# A helical minibinder against a phage tail protein

Our target was a phage tail protein from Oxalobacteraceae, or possibly one domain of it.

Target sequence: MTQKYKVKVSNTVLVPVQGTLADSDGQAQPFKIVLVCERLAAKQLRTAFNTLNVVDIPQFLTPLIKGWREQDLVLEQDGTPAEFCSEALEALFNIAGIPQLVFNTYNAESAAKAKN

The site was a stretch of helices and loops, and the binder, 73 residues long, faced it with two helices of its own.

Starting binder: SEEIIELIRKFIRFIELLIGNFFDLVEEAIREGGEDAAEEIEDYYDYFSDLIGEITENFLKLLRKKIKEAANQ

Computed backbone of the complex, before any changes:
């Protein structure tokens, strides 16, 4: 029995990733990205490992990231922000430092309890 | 065997990143000194210990599979 009941609570965590990146002139430019992610549970981690070698940050994160609300680092040819898709996410993770920053932020947000 | 050694290195590096992230969060919680700092640290510990345990278990399964494949060649 893989799943008999539906859990009512949200399994989504918002991951606001921000920092700076050097532009072509070496000037630091601020950025902020809000990723829409699934909370990691023990069963989901096991399922991911059954299909992937999850010892790499992009491989760990990719199945957990379901979308983004704000993103201006990966652009279409016309300069507009790319829509979320597997290729756009791969392009985001090819930016040096971004996979590590997303990983650290995801874990911090996932570990924190909701404050109300 | 070189593939296996590299797999072990990746696993160790990944565990080191998780442990470093945990300590960074603990240090921040202590530095801010909020009324709930101890509870926050316990939540971080629970999260990271569970995650490390799952990654380690899955790594051992993968490692055993790779060793068995190498022995059958």
């Amino acid at each position: 029995m893989t799943q008999k009941y539906k859990v009512k609570v949200s399994n989504t965590v918002l991951v606001p990733v921000q920092g700076t990146l050097a532009d072509s002139d070496g000037q630091a430019q601020p950025f902020k990205i809000v990723l829409v992610c699934e909370r990691l549970a023990a069963k989901q981690l096991r399922t991911a490992f059954n299909t992937l070698n999850v010892v790499d940050i992009p491989q760990f994160l990719t199945p957990l990231i379901k979308g983004w609300r704000e993103q201006d680092l990966v652009l279409e040819q016309d300069g507009t922000p790319a829509e979320f898709c597997s290729e756009a996410l791969e392009a985001l993770f090819n930016i040096a430092g971004i996979p590590q920053l997303v990983f650290n932020t995801y874990n911090a947000e996932s570990a924190a309890k909701a404050k109300n | 065997s070189e593939e296996i050694i590299e797999l072990i290195r990746k696993f160790i590096r990944f565990i080191e990143l998780l442990i470093g992230n945990f300590f960074d969060l603990v240090e921040e919680a202590i530095r801010e000194g909020g009324e709930d700092a101890a509870e926050e640290i316990e939540d971080y510990y629970d999260y990271f210990s569970d995650l490390i345990g799952e990654i380690t278990e899955n790594f051992l399964k993968l490692l055993r599979k790779k060793i068995k494949e190498a022995a059958n060649q």

Every structure and every effect on binding here came from computer prediction, with nothing measured. Each design was built on the best one so far, the baseline, and compared with it.

## Across the two binder helices

We began with K10Y/L25V, both in binder helix 1, where K10 lay against target V55 and L25 against target A108. Predicted affinity decreased sharply, and the binder found no reliable placement. Either a bulky ring at 10 or a shorter side chain at 25 could have been responsible.

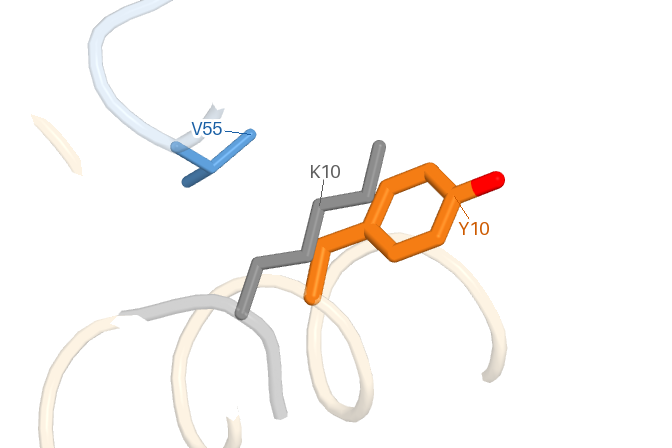
K10Y beside target V55, with the old side chain gray, the new one orange and target residues blue. The close-ups each come from a single predicted structure, whose polar contacts are dashed; some don't hold up in repeat predictions, and the text doesn't count them.

Next came L17F/E40D/L51Y. Binder L17 grazed target I57, Q100 and F103; in helix 2, E40 formed a salt bridge with target K115 and L51 touched target F60. The modelled interface deteriorated badly, leaving the binding mode uncertain. Two aromatic rings may have been too much where leucines had fitted.

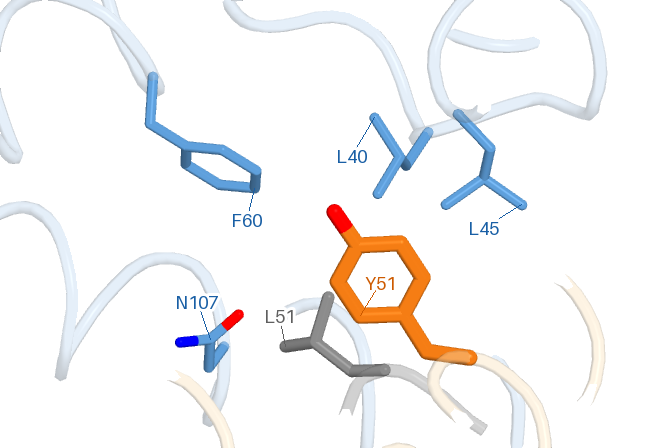
L51Y with target L40, L45, F60 and N107.

E40A/I55V trimmed that same salt-bridging glutamate, along with the isoleucine resting on target F49. Predicted affinity was essentially unchanged, and the baseline stayed. The valine still reached F49, while the alanine had no lasting partner, suggesting that the salt bridge contributed little.

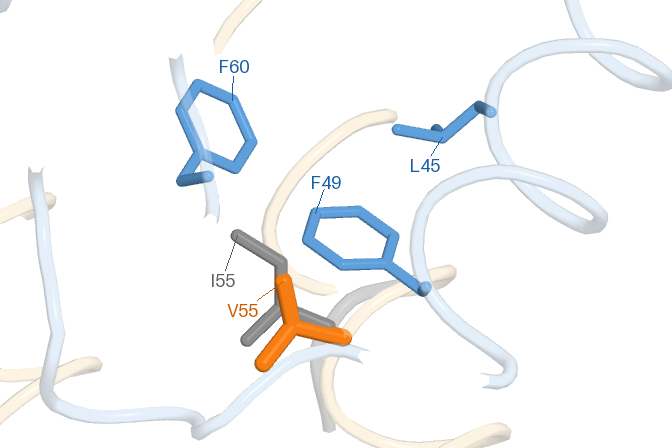
I55V with target L45, F49 and F60.

L25Y/E40W put large rings at the contacts with target A108 and K115. This design came out behind in the prediction. The tyrosine still met A108, the tryptophan made no consistent contact, and target N107 exchanged binder F48 for Y44 as a neighbor. The added bulk apparently bought little useful packing.

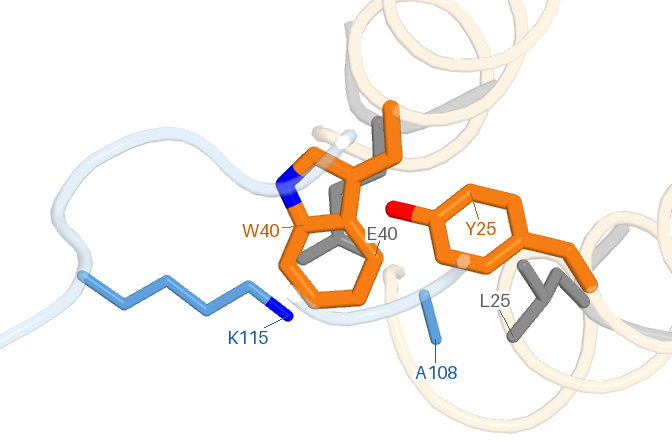
L25Y/E40W with target A108 and K115.

## Around the aromatic residues

F14L/Y47E changed one ring on each helix. Binder F14 nestled among target V55, I57, F60 and F103, while Y47 hydrogen-bonded to target N107 and lay along N107, S110 and A111. The pair was predicted to destabilize the complex greatly, and no dependable pose emerged. Removing two broad contacts together was probably too costly.

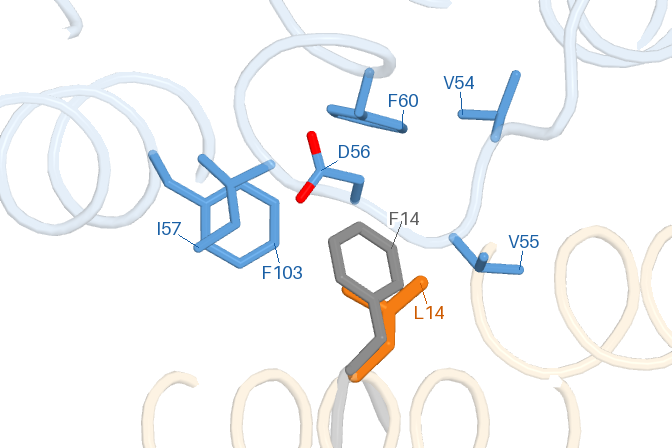
F14L with target V55, I57, F60 and F103.

With L18R/I55R, arginines replaced the binder's contacts with target F103 and F49. Predicted affinity decreased steeply, with no trustworthy placement. Burying a charge against a phenylalanine means giving up water, a plausible penalty at either position.

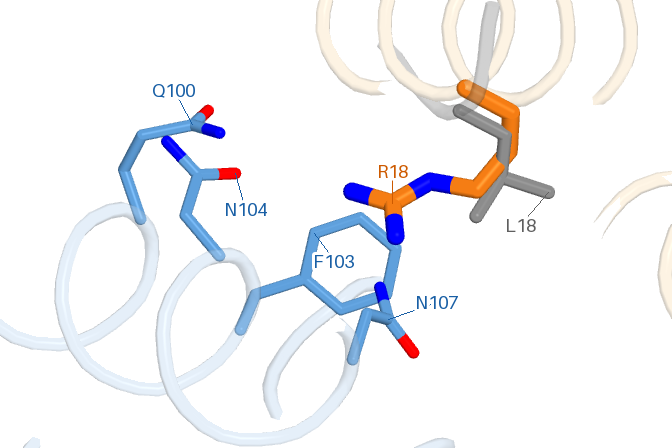
L18R with target Q100, F103, N104 and N107.

F14N/L17D took up binder F14 again, together with L17, which lightly touched target I57, Q100 and F103. The design fell far behind in the prediction and could not be placed with confidence. An amide and a carboxylate were likely poor partners for this mostly oily patch.

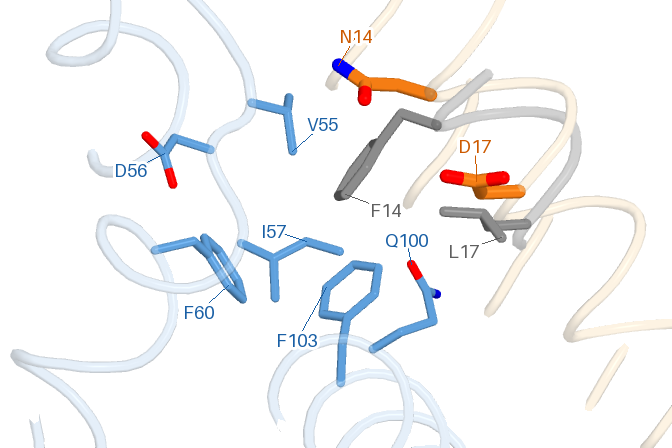
F14N/L17D with target V55, I57, F60, Q100 and F103.

L7K/F14L combined leucine at the F14 contact with a change at binder L7, which had no regular target partner. The modelled interface deteriorated, and the pose was again doubtful. Both designs containing F14L had now lost ground, hinting that this baseline relied on the ring, though neither isolated it.

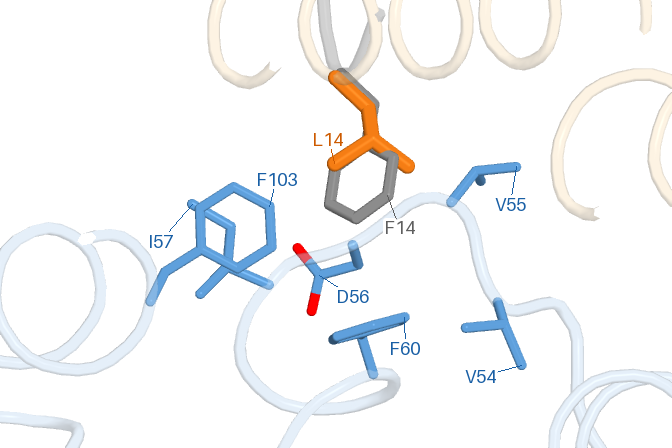
F14L with target V55, I57, F60 and F103.

Then came L7I/Y47A/F48W. Binder L7 stood clear of the target, Y47 covered target N107, S110 and A111, and F48 also touched N107. These substitutions were predicted to destabilize the complex severely, and no convincing arrangement appeared. Losing the tyrosine's ring and hydrogen bond was one likely cause, crowding by tryptophan another.

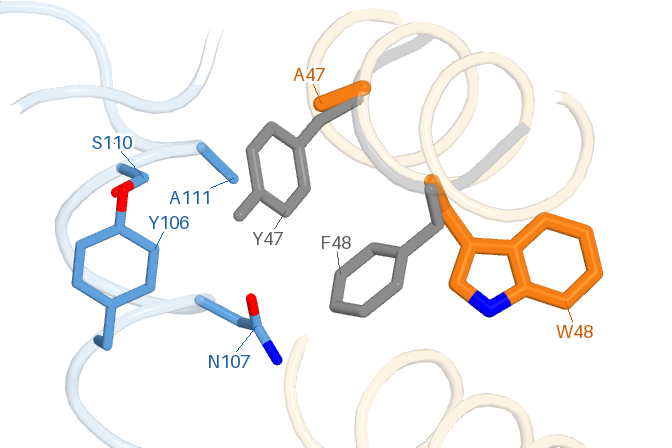
Y47A/F48W with target Y106, N107, S110 and A111.

## The target's V55 loop and neighboring helices

K10R/F11Y/R13A changed three nearby positions in helix 1. Binder K10 leaned on target V55, F11 only brushed it, and R13 had no stable contact. Predicted affinity increased, and this became the baseline.

The binder had shifted. R10 now lay against target F49 and hydrogen-bonded to its backbone, while binder L7, Y11 and F14 also gathered on F49. Binder A13 met target V55, F14 gained target A48, and both F14 and L18 left target F103. Covering the F49 ring plausibly explained the gain, but no single substitution could be credited.

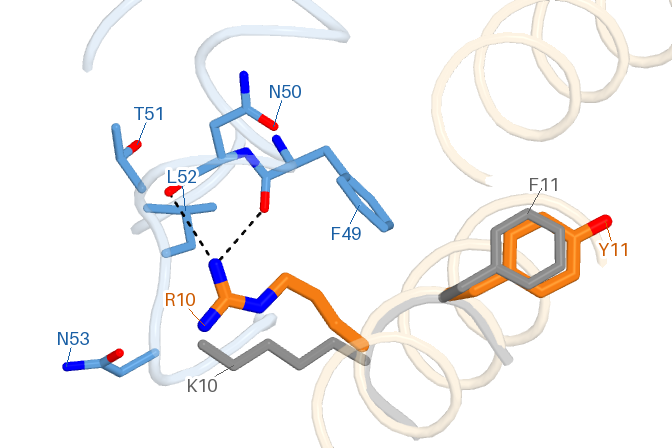
K10R/F11Y with target F49, N50, T51, L52 and N53.

On that baseline we saw Y47H/I55L/N58M. Binder Y47 retained its hydrogen bond to target N107, I55 touched target L45 and F49, and N58 touched target R46. The design came out behind in the prediction. Histidine kept the tyrosine's contacts and methionine reached target A42, L45 and R46, but binder positions 55 and 51 both lost L45, and E54 lost A42. Looser packing along helix 2 may have outweighed the additions.

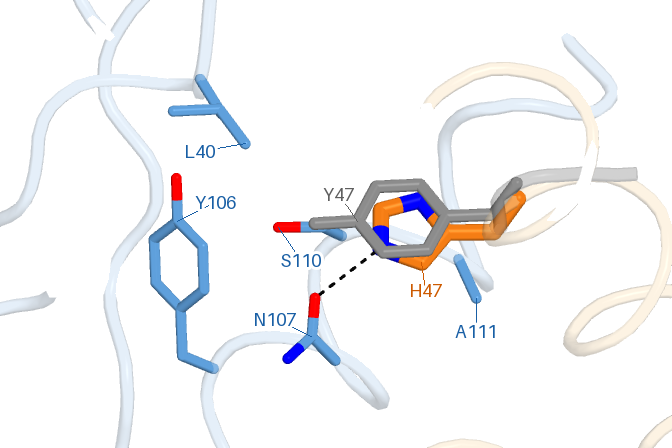
Y47H with target L40, Y106, N107, S110 and A111.

F14I/L51K/F59P altered three nonpolar contacts: binder F14 with target A48, F49, L52, V55 and F60; L51 with target L40 and L45; and F59 with target F49. The modelled interface deteriorated drastically, with no credible pose. Proline tends to break helices, and lysine brought charge to a leucine patch, so there were several suspects.

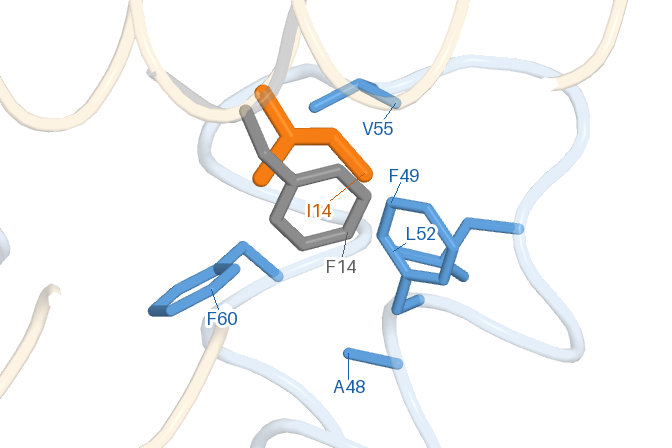
F14I with target A48, F49, L52, V55 and F60.

In N21Q/L25M/L51E, the original N21 touched target F103 and hydrogen-bonded to target N104 and N107. Binder L25 covered N104, N107 and A108, and L51 sat on target L40 and L45. Predicted affinity decreased greatly, and the placement became unreliable. Either charge at position 51 had now accompanied a large loss, consistent with a need for a nonpolar residue there.

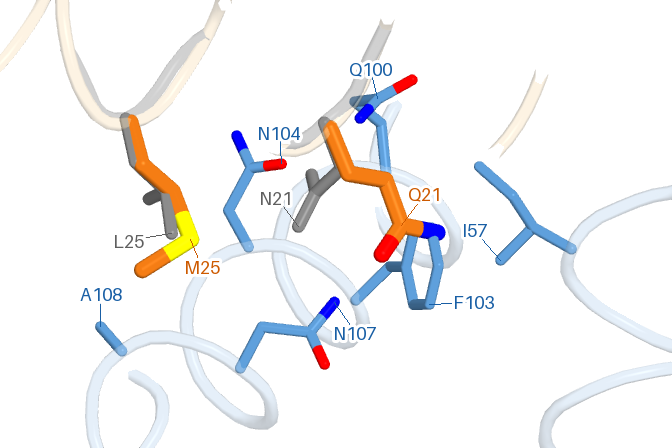
N21Q/L25M with target F103, N104, N107 and A108.

## Near target R46 and N104

Y44L/N58E acted on helix 2, where Y44 rested on target A108 and A111, and N58 on target R46. The pair was predicted to stabilize the complex and was carried forward.

The glutamate formed a salt bridge with R46, hydrogen-bonded to target N50 and touched target F49, whereas the leucine hardly reached the two alanines. Elsewhere, binder R10 lost its backbone hydrogen bond and A13 left target V55. Charge pairing seemed the likeliest benefit, although it was not tested alone.

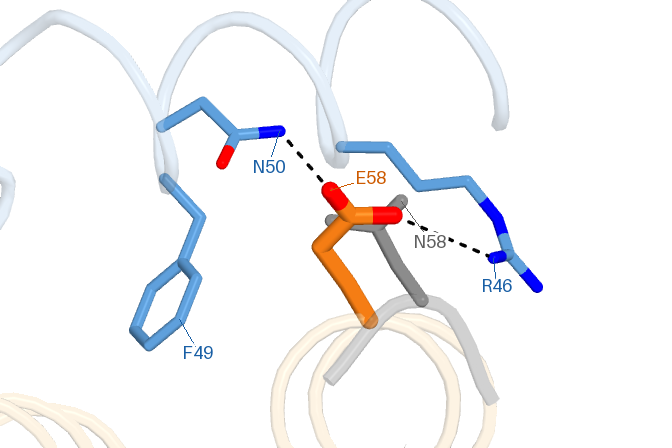
N58E with target R46, F49 and N50.

N21S/E54I followed. Binder N21 hydrogen-bonded to target N104 and N107, and E54 lay on target A42 and L45 while forming a salt bridge with R46. The modelled interface improved, giving a new baseline.

Serine kept both hydrogen bonds with a smaller side chain. Isoleucine gave up the salt bridge but lay against A42, L45 and R46, and the contacts of binder R10 and A13 returned. With binder E58 already pairing with R46, a nonpolar residue at 54 may have been more useful than a second acid.

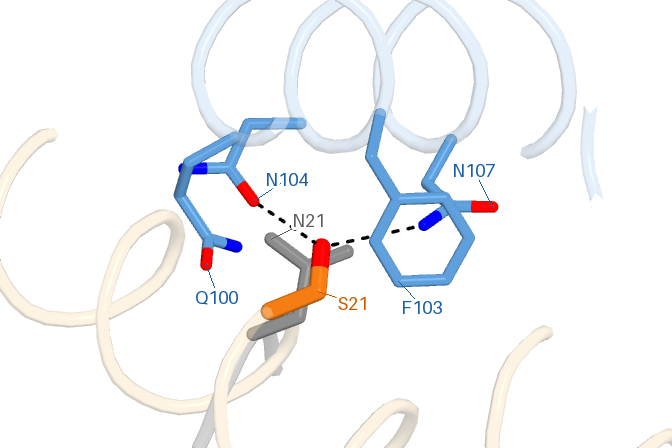
N21S with target Q100, F103, N104 and N107.

## Along binder helix 1

L17I/D46Q changed a leucine touching target D56, I57 and F103, plus an aspartate with no persistent target contact. The design came out level in the prediction and was not adopted. Isoleucine traded D56 for target F60, and glutamine stayed unengaged. Position 17 apparently accepted a similarly sized nonpolar residue.

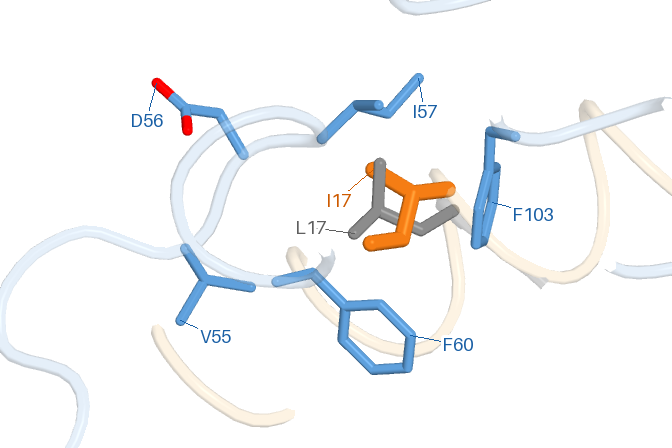
L17I with target V55, D56, I57, F60 and F103.

Consider R10K/F14L/L25I. Binder R10 bonded to the backbone of target F49, F14 spanned target A48, F49, L52, V55 and F60, and L25 covered target N104, N107 and A108. Predicted affinity held about steady, so the baseline remained.

Lysine hydrogen-bonded to the backbones of F49 and L52 and also touched V55. Leucine kept only V55 and F60, while isoleucine preserved the contacts at 25. The ring at 14 was therefore dispensable in this combination, perhaps because the revised interface offered more support elsewhere.

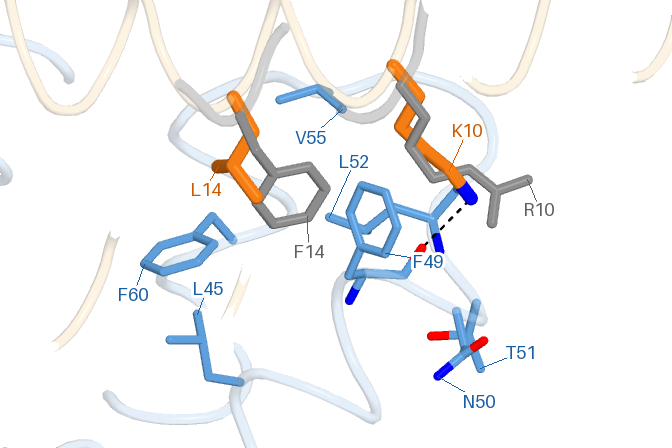
R10K/F14L with target F49, L52, V55 and F60.

R10E/L25R/L51I reversed the charge beside target F49, added one beside target N104, N107 and A108, and reshaped the contact with target L40 and L45. Here predicted affinity decreased. Glutamate touched F49 and target L52 but made no backbone hydrogen bond, arginine lost N107, and isoleucine kept both partners. Binder F14 also moved from target A48 and F49 toward L45. Unlike arginine or lysine, glutamate cannot donate a hydrogen bond to a backbone carbonyl, which may have contributed.

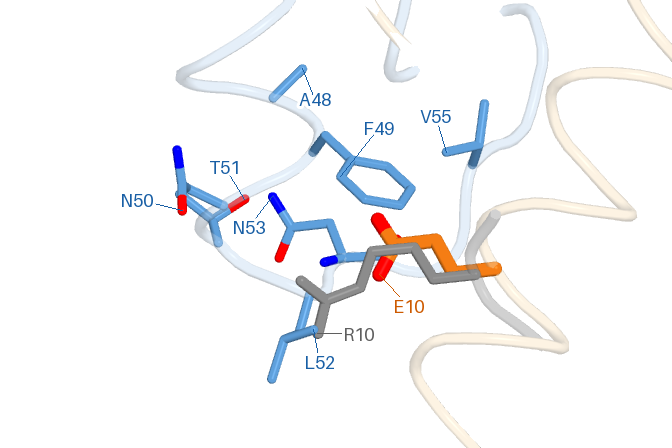
R10E with target A48, F49, N50 and L52.

## The whole interface

The best design overall was the baseline established by N21S/E54I, carrying K10R/F11Y/R13A/N21S/Y44L/E54I/N58E. It came out far ahead of the start in the prediction, with a confidently modelled interface.

Final binder: SEEIIELIRRYIAFIELLIGSFFDLVEEAIREGGEDAAEEIEDLYDYFSDLIGIITEEFLKLLRKKIKEAANQ

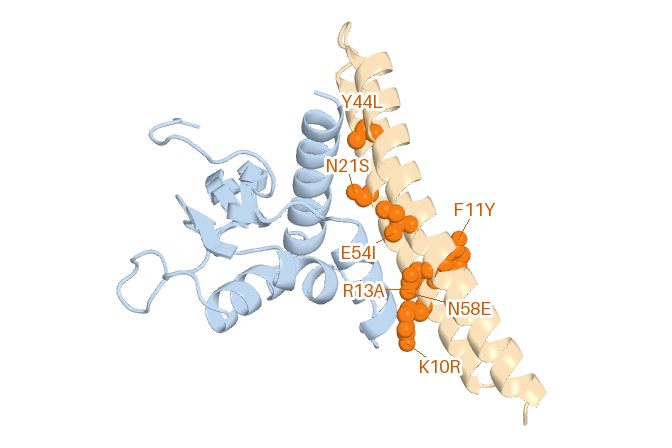
The final complex, with the target pale blue, the binder pale orange and side chains that differ from the start as orange spheres.

So what did this target want? The predictions favored surrounding target F49 with binder L7, Y11, F14, I55, F59 and L62, with arginine or lysine at 10 bonding to its backbone. They favored nonpolar side chains at 14 and 17 for the patch around target V55, I57 and F60, and at 51 and 54 against target L45.

Polar groups did best with specific partners: glutamate at binder 58 for target R46 and N50, serine or asparagine at 21 for target N104 and N107, and tyrosine at 47 for N107. Leucine or isoleucine at 25 covered target A108, while the salt bridge from binder position 40 appeared optional.

Since substitutions always came in groups, the warnings remained inferences. The predictions argued against charges at binder positions 17, 18, 51 and 55, an acid at 10, extra bulk at 25, removing the ring at 47, and proline within helix 2.